# Nanobody design against an Asgard Roadblock/LAMTOR2 domain-containing protein

The target is a Roadblock/LAMTOR2 domain-containing protein from the Asgard group, or possibly one domain of it: MSLSGQQIEEMLREFESNTEGVLGCSIIYAKDALLLAESSQQFERLVIQWLSEKMLSLAKESLQQLMKEYTLMSVTIEEKDHFVYLRPIGEEYYAVIITTKEENRGLLEHNIKRLLQRLTPMMVT

Starting nanobody, numbered sequentially along the chain: EVQLVESGGGVVQPGGSLRLSCVASRITSNLDIAAWYRQTPGNQRDWLATIIRPDLTFYADSVKGRFTVSRDNAKNTVYLQMNSLRPEDTALYYCRDVKYGYWGQGTLVTVSS

Backbone model:
């Protein structure tokens, strides 16, 4: 295992452990939703891959119908008690983040932004 | 018509080692993102490891510490070094070009005494 791969996996585990409300965090390859890394095994790999593929396909197809040009910055699914976030890491990867609903949504979003800022230079070379 | 060619499979005793190879033509792929999978009869293909150019690697928990993926860019080849092999590692092993979705035909690994 490369040093960078181990660092990425540890970073995801620390993010989950140190950020209240995070149930899981994964990195996928954008083109086919291949799961590359995950913070924990709370969610099945195939489920994360399937959901990521569907979220990306729906978002991109929708934007193509609505916009001449677009840059996908996020996809968010909200249900009664949870959020599912899909956020770009450079041009080829996405983070998939599953959370409870925390009253301090601003702090959660800040911590997500910080994680993505740290991940991007490690995934893009 | 074959985009990827795996080789290196064979019969080995428990505790043994094998190195698998996956070769692509540069016309069809530079193997920028390549992955290894394995499959037993009646089951879906299981992901084992991914290598992203130049050398970023990720592993399934079931093979961490025993398997290593690597690349030789001069030969346009990706390898899977398998150590401490167990009977449950017996499977057909596939290489996949993740960027383009190509699969090889697979190479058989049998771990038995």

All structures and binding outcomes here are computational estimates, and none has been measured.

1. The first candidate has phenylalanine in place of Leu56 and methionine in place of Tyr100. Leu56, in CDR2, rests against target Ser4, Ile8 and Met123, while Tyr100, in CDR3, only grazes target Lys31. The candidate ranks far lower than the starting design, which remains the parent. No reliable bound structure emerges. The rigid ring may fit poorly between the target's helices, though either mutation could be responsible.

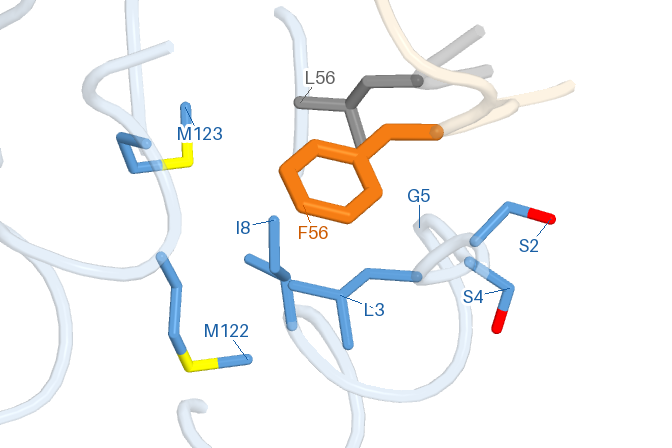
Phenylalanine in place of Leu56 near target Ser4, Ile8 and Met123, with the old side chain gray, the new one orange and target residues blue. In every panel, a dashed line is a polar contact in that particular model; the description keeps to bonds found in a majority of the models.

2. Threonine goes in place of Ile52 and isoleucine in place of Leu56, both in CDR2. Ile52 lies against target Leu36 and Tyr93, and Leu56 against target Ser4, Ile8 and Met123. Predicted binding is improved, and this candidate becomes the parent. Thr52 just brushes Tyr93, Ile56 keeps the leucine's partners, and binder Pro54 now meets target Thr125. Less bulk at 52 or different branching at 56 may help the loop settle.

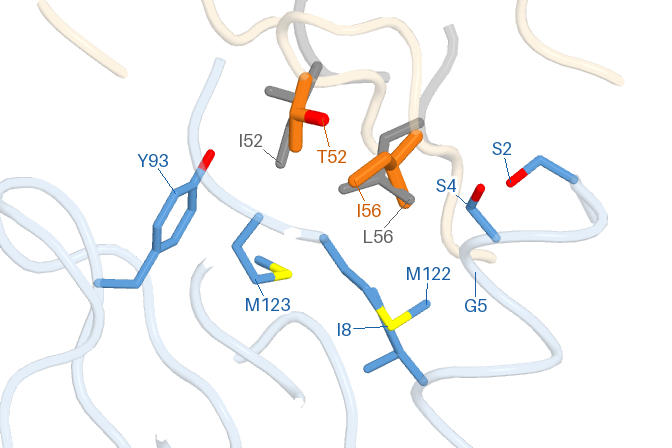
Threonine in place of Ile52 and isoleucine in place of Leu56, with target Ser4, Ile8, Tyr93 and Met123.

3. This candidate carries valine in place of Ile33 (CDR1) and leucine in place of Val98 (CDR3). Both old residues contact target Tyr29, and Val98 also touches target Leu34. It is predicted to bind more tightly, so both mutations are carried forward. The partners stay the same. Shrinking one side chain while enlarging the other may give a snugger hydrophobic fit around Tyr29.

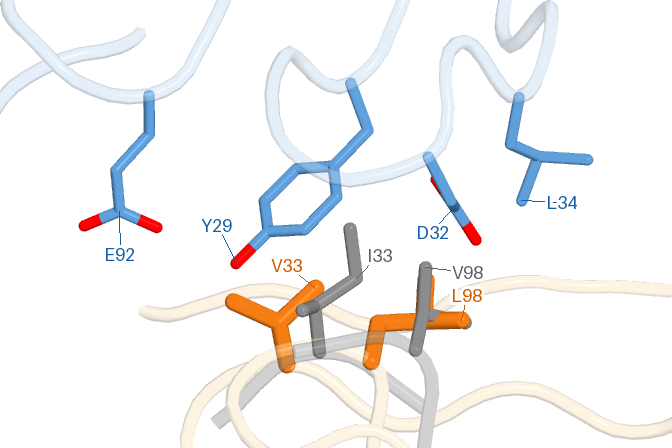
Valine in place of Ile33 and leucine in place of Val98, beside target Tyr29 and Leu34.

4. Serine is tried in place of Pro54, with phenylalanine in place of Ile56. In the parent, Pro54 leans on target Thr125, and Ile56 on target Ser4 and Ile8. Predicted binding is sharply reduced, and the parent stays. The complex cannot be modelled with confidence. Phe56 is shared with candidate 1, which makes the ring the likelier cause, although it is never tested alone.

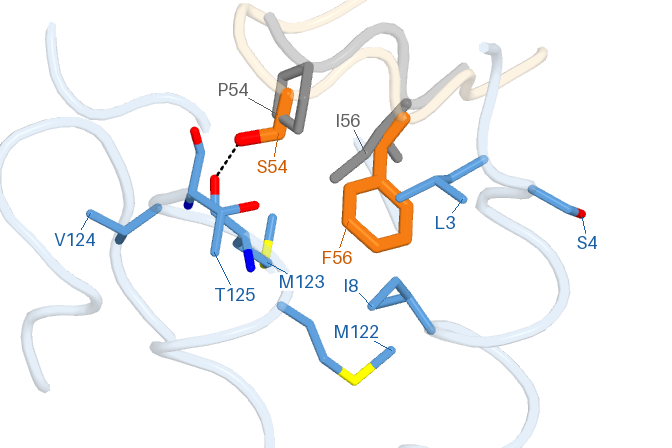
Serine in place of Pro54 and phenylalanine in place of Ile56, with target Ser4, Ile8, Met123 and Thr125.

5. The only mutation is valine in place of Phe58, a CDR2 residue whose ring contacts target Gly5, Ile8, Leu36 and Ala37. The candidate ranks far below the parent and is dropped. It has no dependable binding position. Valine is probably too small to span this hydrophobic patch between helix and strand, suggesting that the ring anchors the interface.

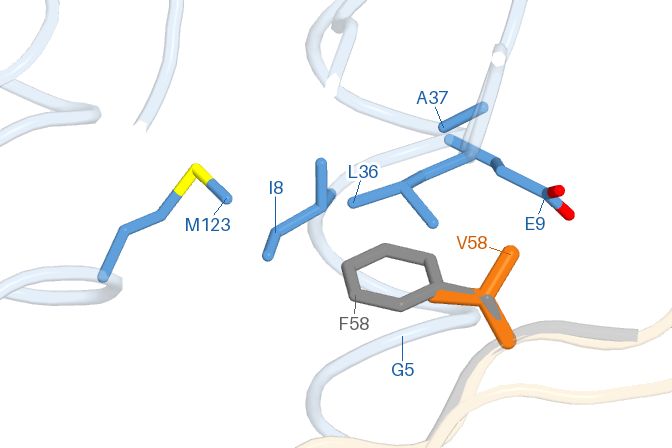
Valine in place of Phe58, laid onto the parent's pose among target Gly5, Ile8, Leu36 and Ala37.

6. Isoleucine in place of Val33 is combined with proline in place of Phe58. Val33 touches target Tyr29, and Phe58 covers the patch around target Ile8 and Leu36. Predicted binding falls steeply, leaving the parent as it is. The placement on the target is again uncertain. Candidate 5 suggests that losing the ring is enough to explain this, and proline may also distort the binder's backbone.

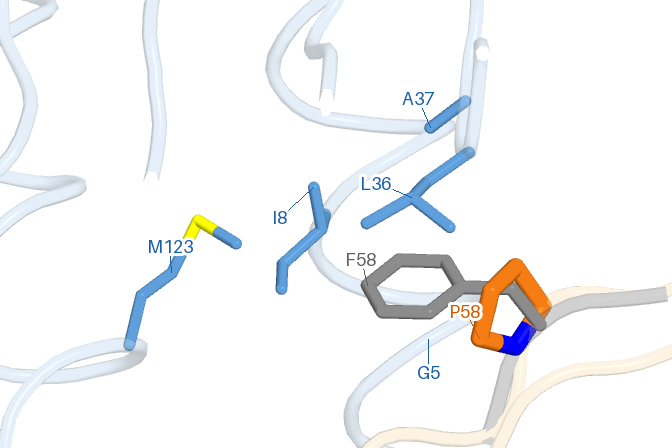
Proline in place of Phe58, laid onto the parent's pose near target Gly5, Ile8, Leu36 and Ala37.

7. Here CDR2 has phenylalanine in place of Arg53 and leucine in place of Thr57. Arg53 skims target Met123 and Thr125, while Thr57 hydrogen-bonds to target Ser2 through both backbone and side chain. The candidate is predicted to bind much more weakly and is set aside. Phe53 lies against Thr125, Leu57 makes a backbone hydrogen bond with target Gly5, and binder Thr52 gains a hydrogen bond to target Tyr93. These may not make up for the lost Ser2 bonds, though removing the arginine could also matter.

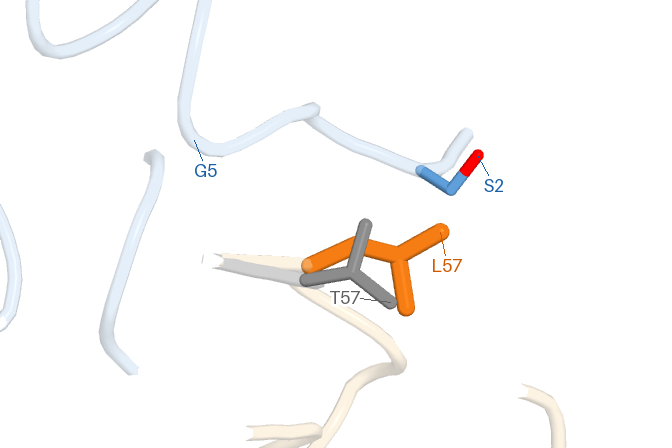
Leucine in place of Thr57, with target Ser2 and Gly5.

8. Tryptophan in place of Thr50 comes with alanine in place of Pro54. These CDR2 residues touch target Leu36 and Thr125, respectively. The parent is kept, as the candidate ranks far lower. No trustworthy complex is obtained. Tryptophan plausibly crowds the target strand bearing Leu36, but its effect cannot be separated from that of the alanine.

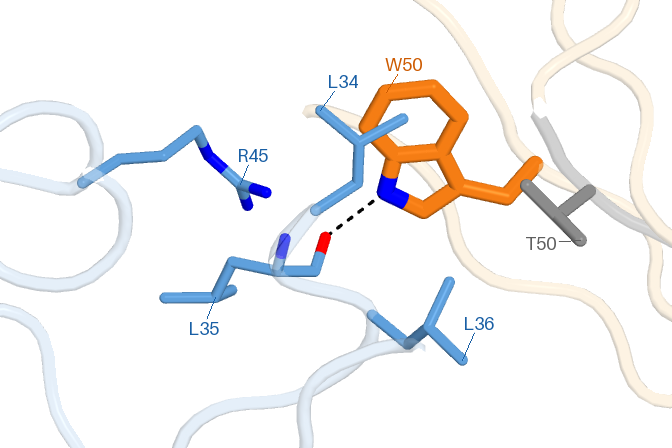
Tryptophan in place of Thr50, near target Leu34, Leu35, Leu36 and Arg45.

9. Two starting residues return, with isoleucine in place of Val33 and leucine in place of Ile56. Val33 contacts target Tyr29, and Ile56 contacts target Ser4 and Ile8. Predicted binding is reduced, and neither mutation is kept. Ile33 still meets Tyr29, and Leu56 reaches Ser4, Ile8 and target Met123. With no partner lost, the contacts do not explain the decline, which may reflect finer differences in shape.

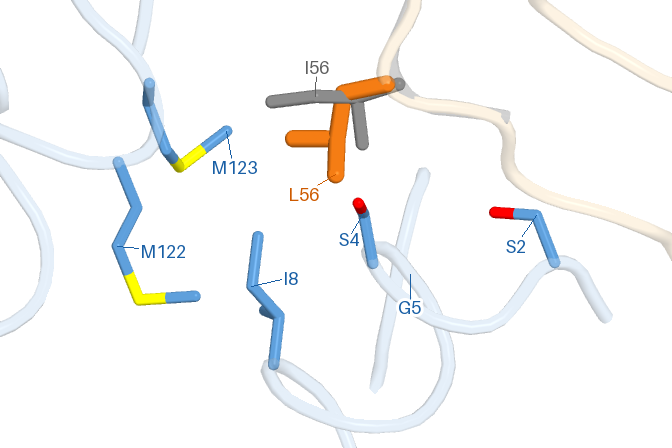
Leucine in place of Ile56, with target Ser4, Ile8 and Met123.

10. CDR1 receives leucine in place of Ser29 and isoleucine in place of Val33. Binder Ser29 has no consistent contact with the target, while Val33 sits against target Tyr29. This candidate ranks much lower, so the parent stands. Leu29 finds no steady partner either, and Ile33 retains the tyrosine contact. The contacts leave the drop unexplained, though the leucine might alter the loop's conformation.

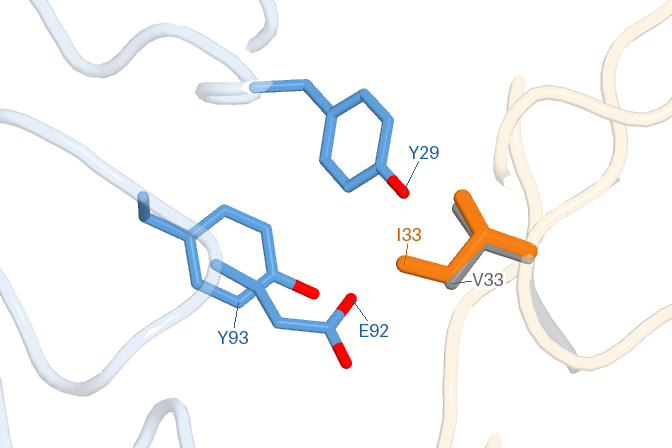
Isoleucine in place of Val33, with target Tyr29, Glu92 and Tyr93.

11. This candidate has lysine in place of Pro54, which rests on target Thr125. It ranks higher and takes over as the parent. Lys54 keeps that contact and adds a hydrogen bond to the backbone of target Pro121. Binder Arg53 now forms a salt bridge with target Glu92, although binder Asp32 also comes close to that glutamate's like charge. The long, positive side chain probably suits the carbonyls at the end of the target's helix, and removing proline may let the loop adjust.

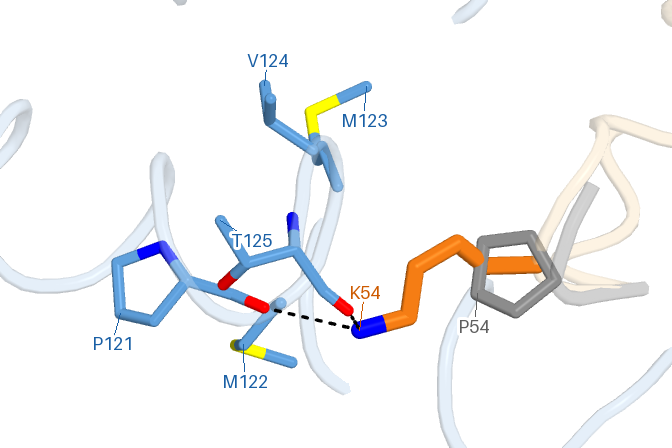
Lysine in place of Pro54, beside the target stretch from Pro121 to Thr125.

12. Isoleucine goes in place of both Thr52 and Tyr59. Thr52 contacts target Tyr93, and Tyr59, also in CDR2, lightly touches target Met1 and Ser2. Much weaker binding is predicted, and the candidate is discarded. Ile52 still meets Tyr93, but Ile59 has no steady partner. Binder Asp55 gains a backbone hydrogen bond to Ser2, while binder Trp47 and Ile56 lose target Leu36 and Ile8, respectively. Either mutation may have shifted the binder away from this hydrophobic patch.

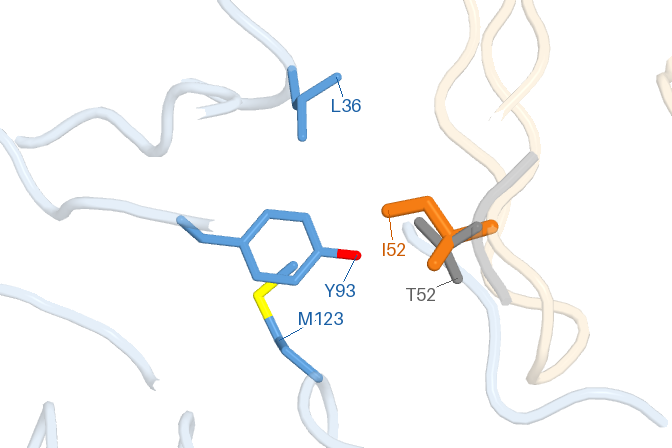
Isoleucine in place of Thr52, with target Leu36, Tyr93 and Met123.

13. CDR3 takes arginine in place of Lys99 and asparagine in place of Tyr100. Lys99 hydrogen-bonds through its backbone to target Lys31, which Tyr100 grazes. Predicted binding is essentially unchanged, and the parent is retained. Both contacts persist, as might be expected when neither depends much on the side chain. Elsewhere, binder Thr57 gains a backbone bond with target Gly5 but rests less closely on target Ser2, and binder Ile56 loses target Ser4.

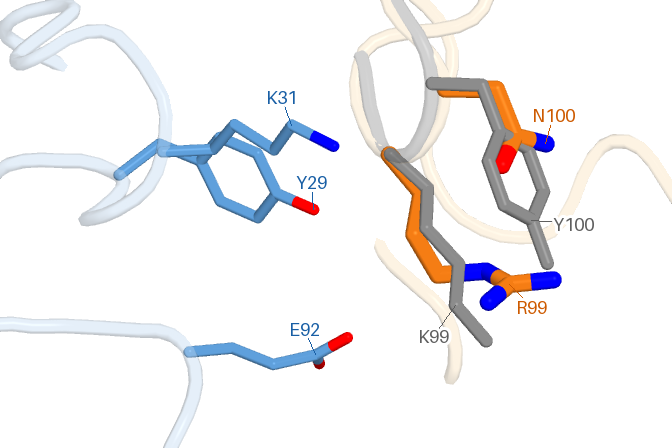
Arginine in place of Lys99 and asparagine in place of Tyr100, near target Tyr29, Lys31 and Glu92.

14. Tyrosine in place of Ile56 is paired with glutamine in place of Leu98. Ile56 touches target Ser4, Ile8 and Met123, and Leu98 touches target Tyr29 and Leu34. The candidate is predicted to bind more weakly and is not adopted. Tyr56 contacts target Leu3, Ile8 and Met122, while binder Asp55 and Thr57 hydrogen-bond to the Leu3 backbone. Gln98 keeps Tyr29 and hydrogen-bonds to target Asp32, but loses Leu34. The new polar bonds may not repay the disturbed hydrophobic fit at either site.

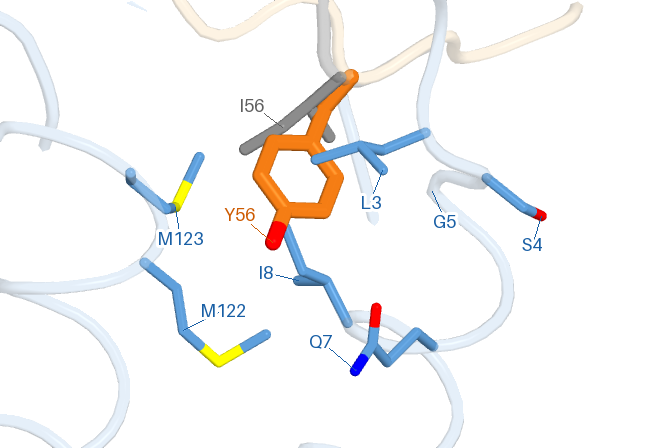
Tyrosine in place of Ile56, with target Leu3, Ser4, Ile8, Met122 and Met123.

15. The mutations are isoleucine in place of Val33 and arginine in place of Lys54. Val33 contacts target Tyr29, while Lys54 touches target Thr125 and bonds to the backbone of target Pro121. The candidate ranks about level with the parent, which stays. Ile33 keeps Tyr29, and Arg54 moves its hydrogen bond to the Thr125 backbone. Arginine seems able to stand in for lysine, and Ile33 may cost little, unless the two effects cancel.

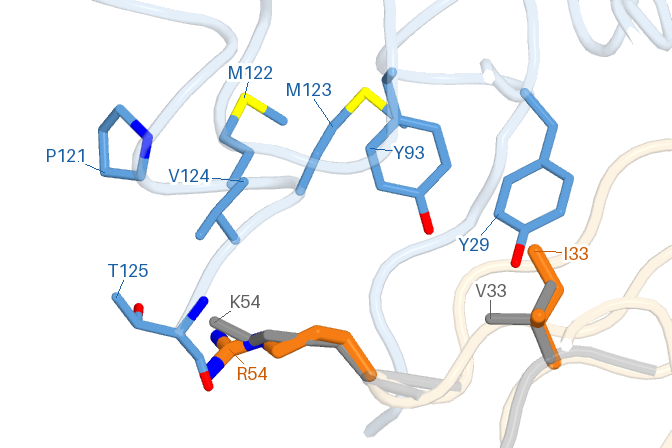
Isoleucine in place of Val33 and arginine in place of Lys54, with target Tyr29 and Pro121 to Thr125.

16. Leucine goes in place of both Asp55 and Ile56 in CDR2. Asp55 brushes target Ser2, and Ile56 lies against target Ser4, Ile8 and Met123. Predicted binding is reduced, so the parent is unchanged. Leu55 only skims target Met1 and Ser2, Leu56 keeps the same partners, and binder Arg53 loses its salt bridge with target Glu92. That loss may contribute, and the result agrees with candidates 2 and 9 in suggesting a preference for isoleucine over leucine at 56.

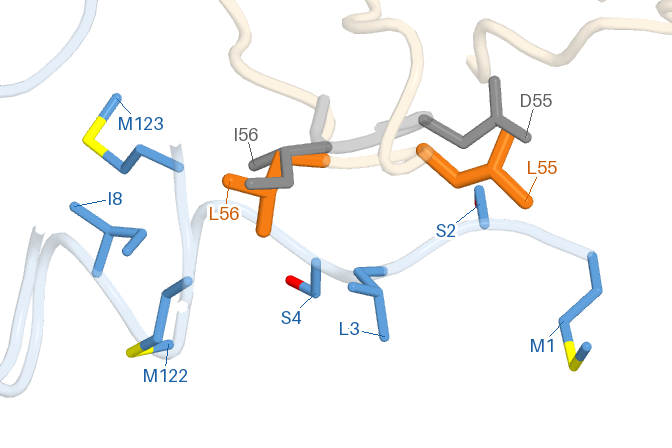
Leucine in place of both Asp55 and Ile56, with target Met1, Ser2, Ser4, Ile8 and Met123.

Candidate 11 is the best design overall, carrying Val33, Thr52, Lys54, Ile56 and Leu98. It ranks far higher than the starting design, and its interface is predicted with confidence.

Final sequence: EVQLVESGGGVVQPGGSLRLSCVASRITSNLDVAAWYRQTPGNQRDWLATITRKDITFYADSVKGRFTVSRDNAKNTVYLQMNSLRPEDTALYYCRDLKYGYWGQGTLVTVSS

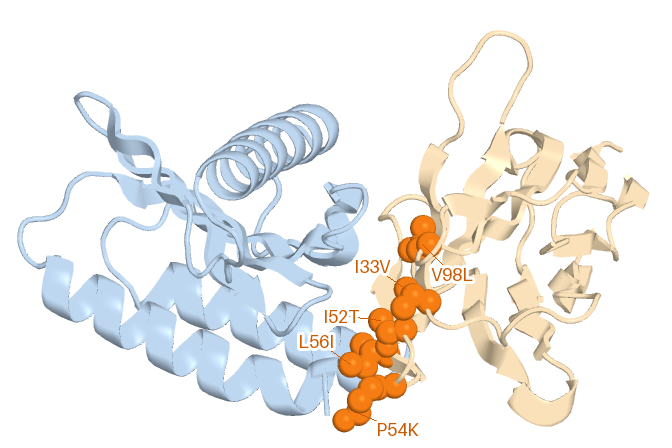
The final complex, with the target pale blue, the binder pale orange and side chains that differ from the start shown as orange spheres.

The predictions favor a closely fitted hydrophobic center built on CDR2. Binder Phe58 covers target Ile8, Leu36 and Ala37, with Ile56 against target Ser4, Ile8 and Met123. The binder's compact Thr50 and Thr52 meet target Leu36 and Tyr93, and its aliphatic Val33 and Leu98 share target Tyr29. Framework Trp47 adds contact with target Leu34, Leu36 and Arg45.

At the rim, the predictions favor lysine, or probably arginine, at binder position 54, and keeping binder Thr57 hydrogen-bonded to target Ser2. Binder Arg53, Lys64 and Arg96 form salt bridges with target Glu92, Glu9 and Asp32, respectively, though their individual contributions are untested. Binder positions 99 and 100 appear tolerant of some change.

The clearest thing to avoid is a small residue at binder position 58. Aromatic rings or leucine at 56, added bulk at 50 or 52, leucine at 57 and glutamine at 98 also appear disfavored, but that evidence comes only from paired mutations.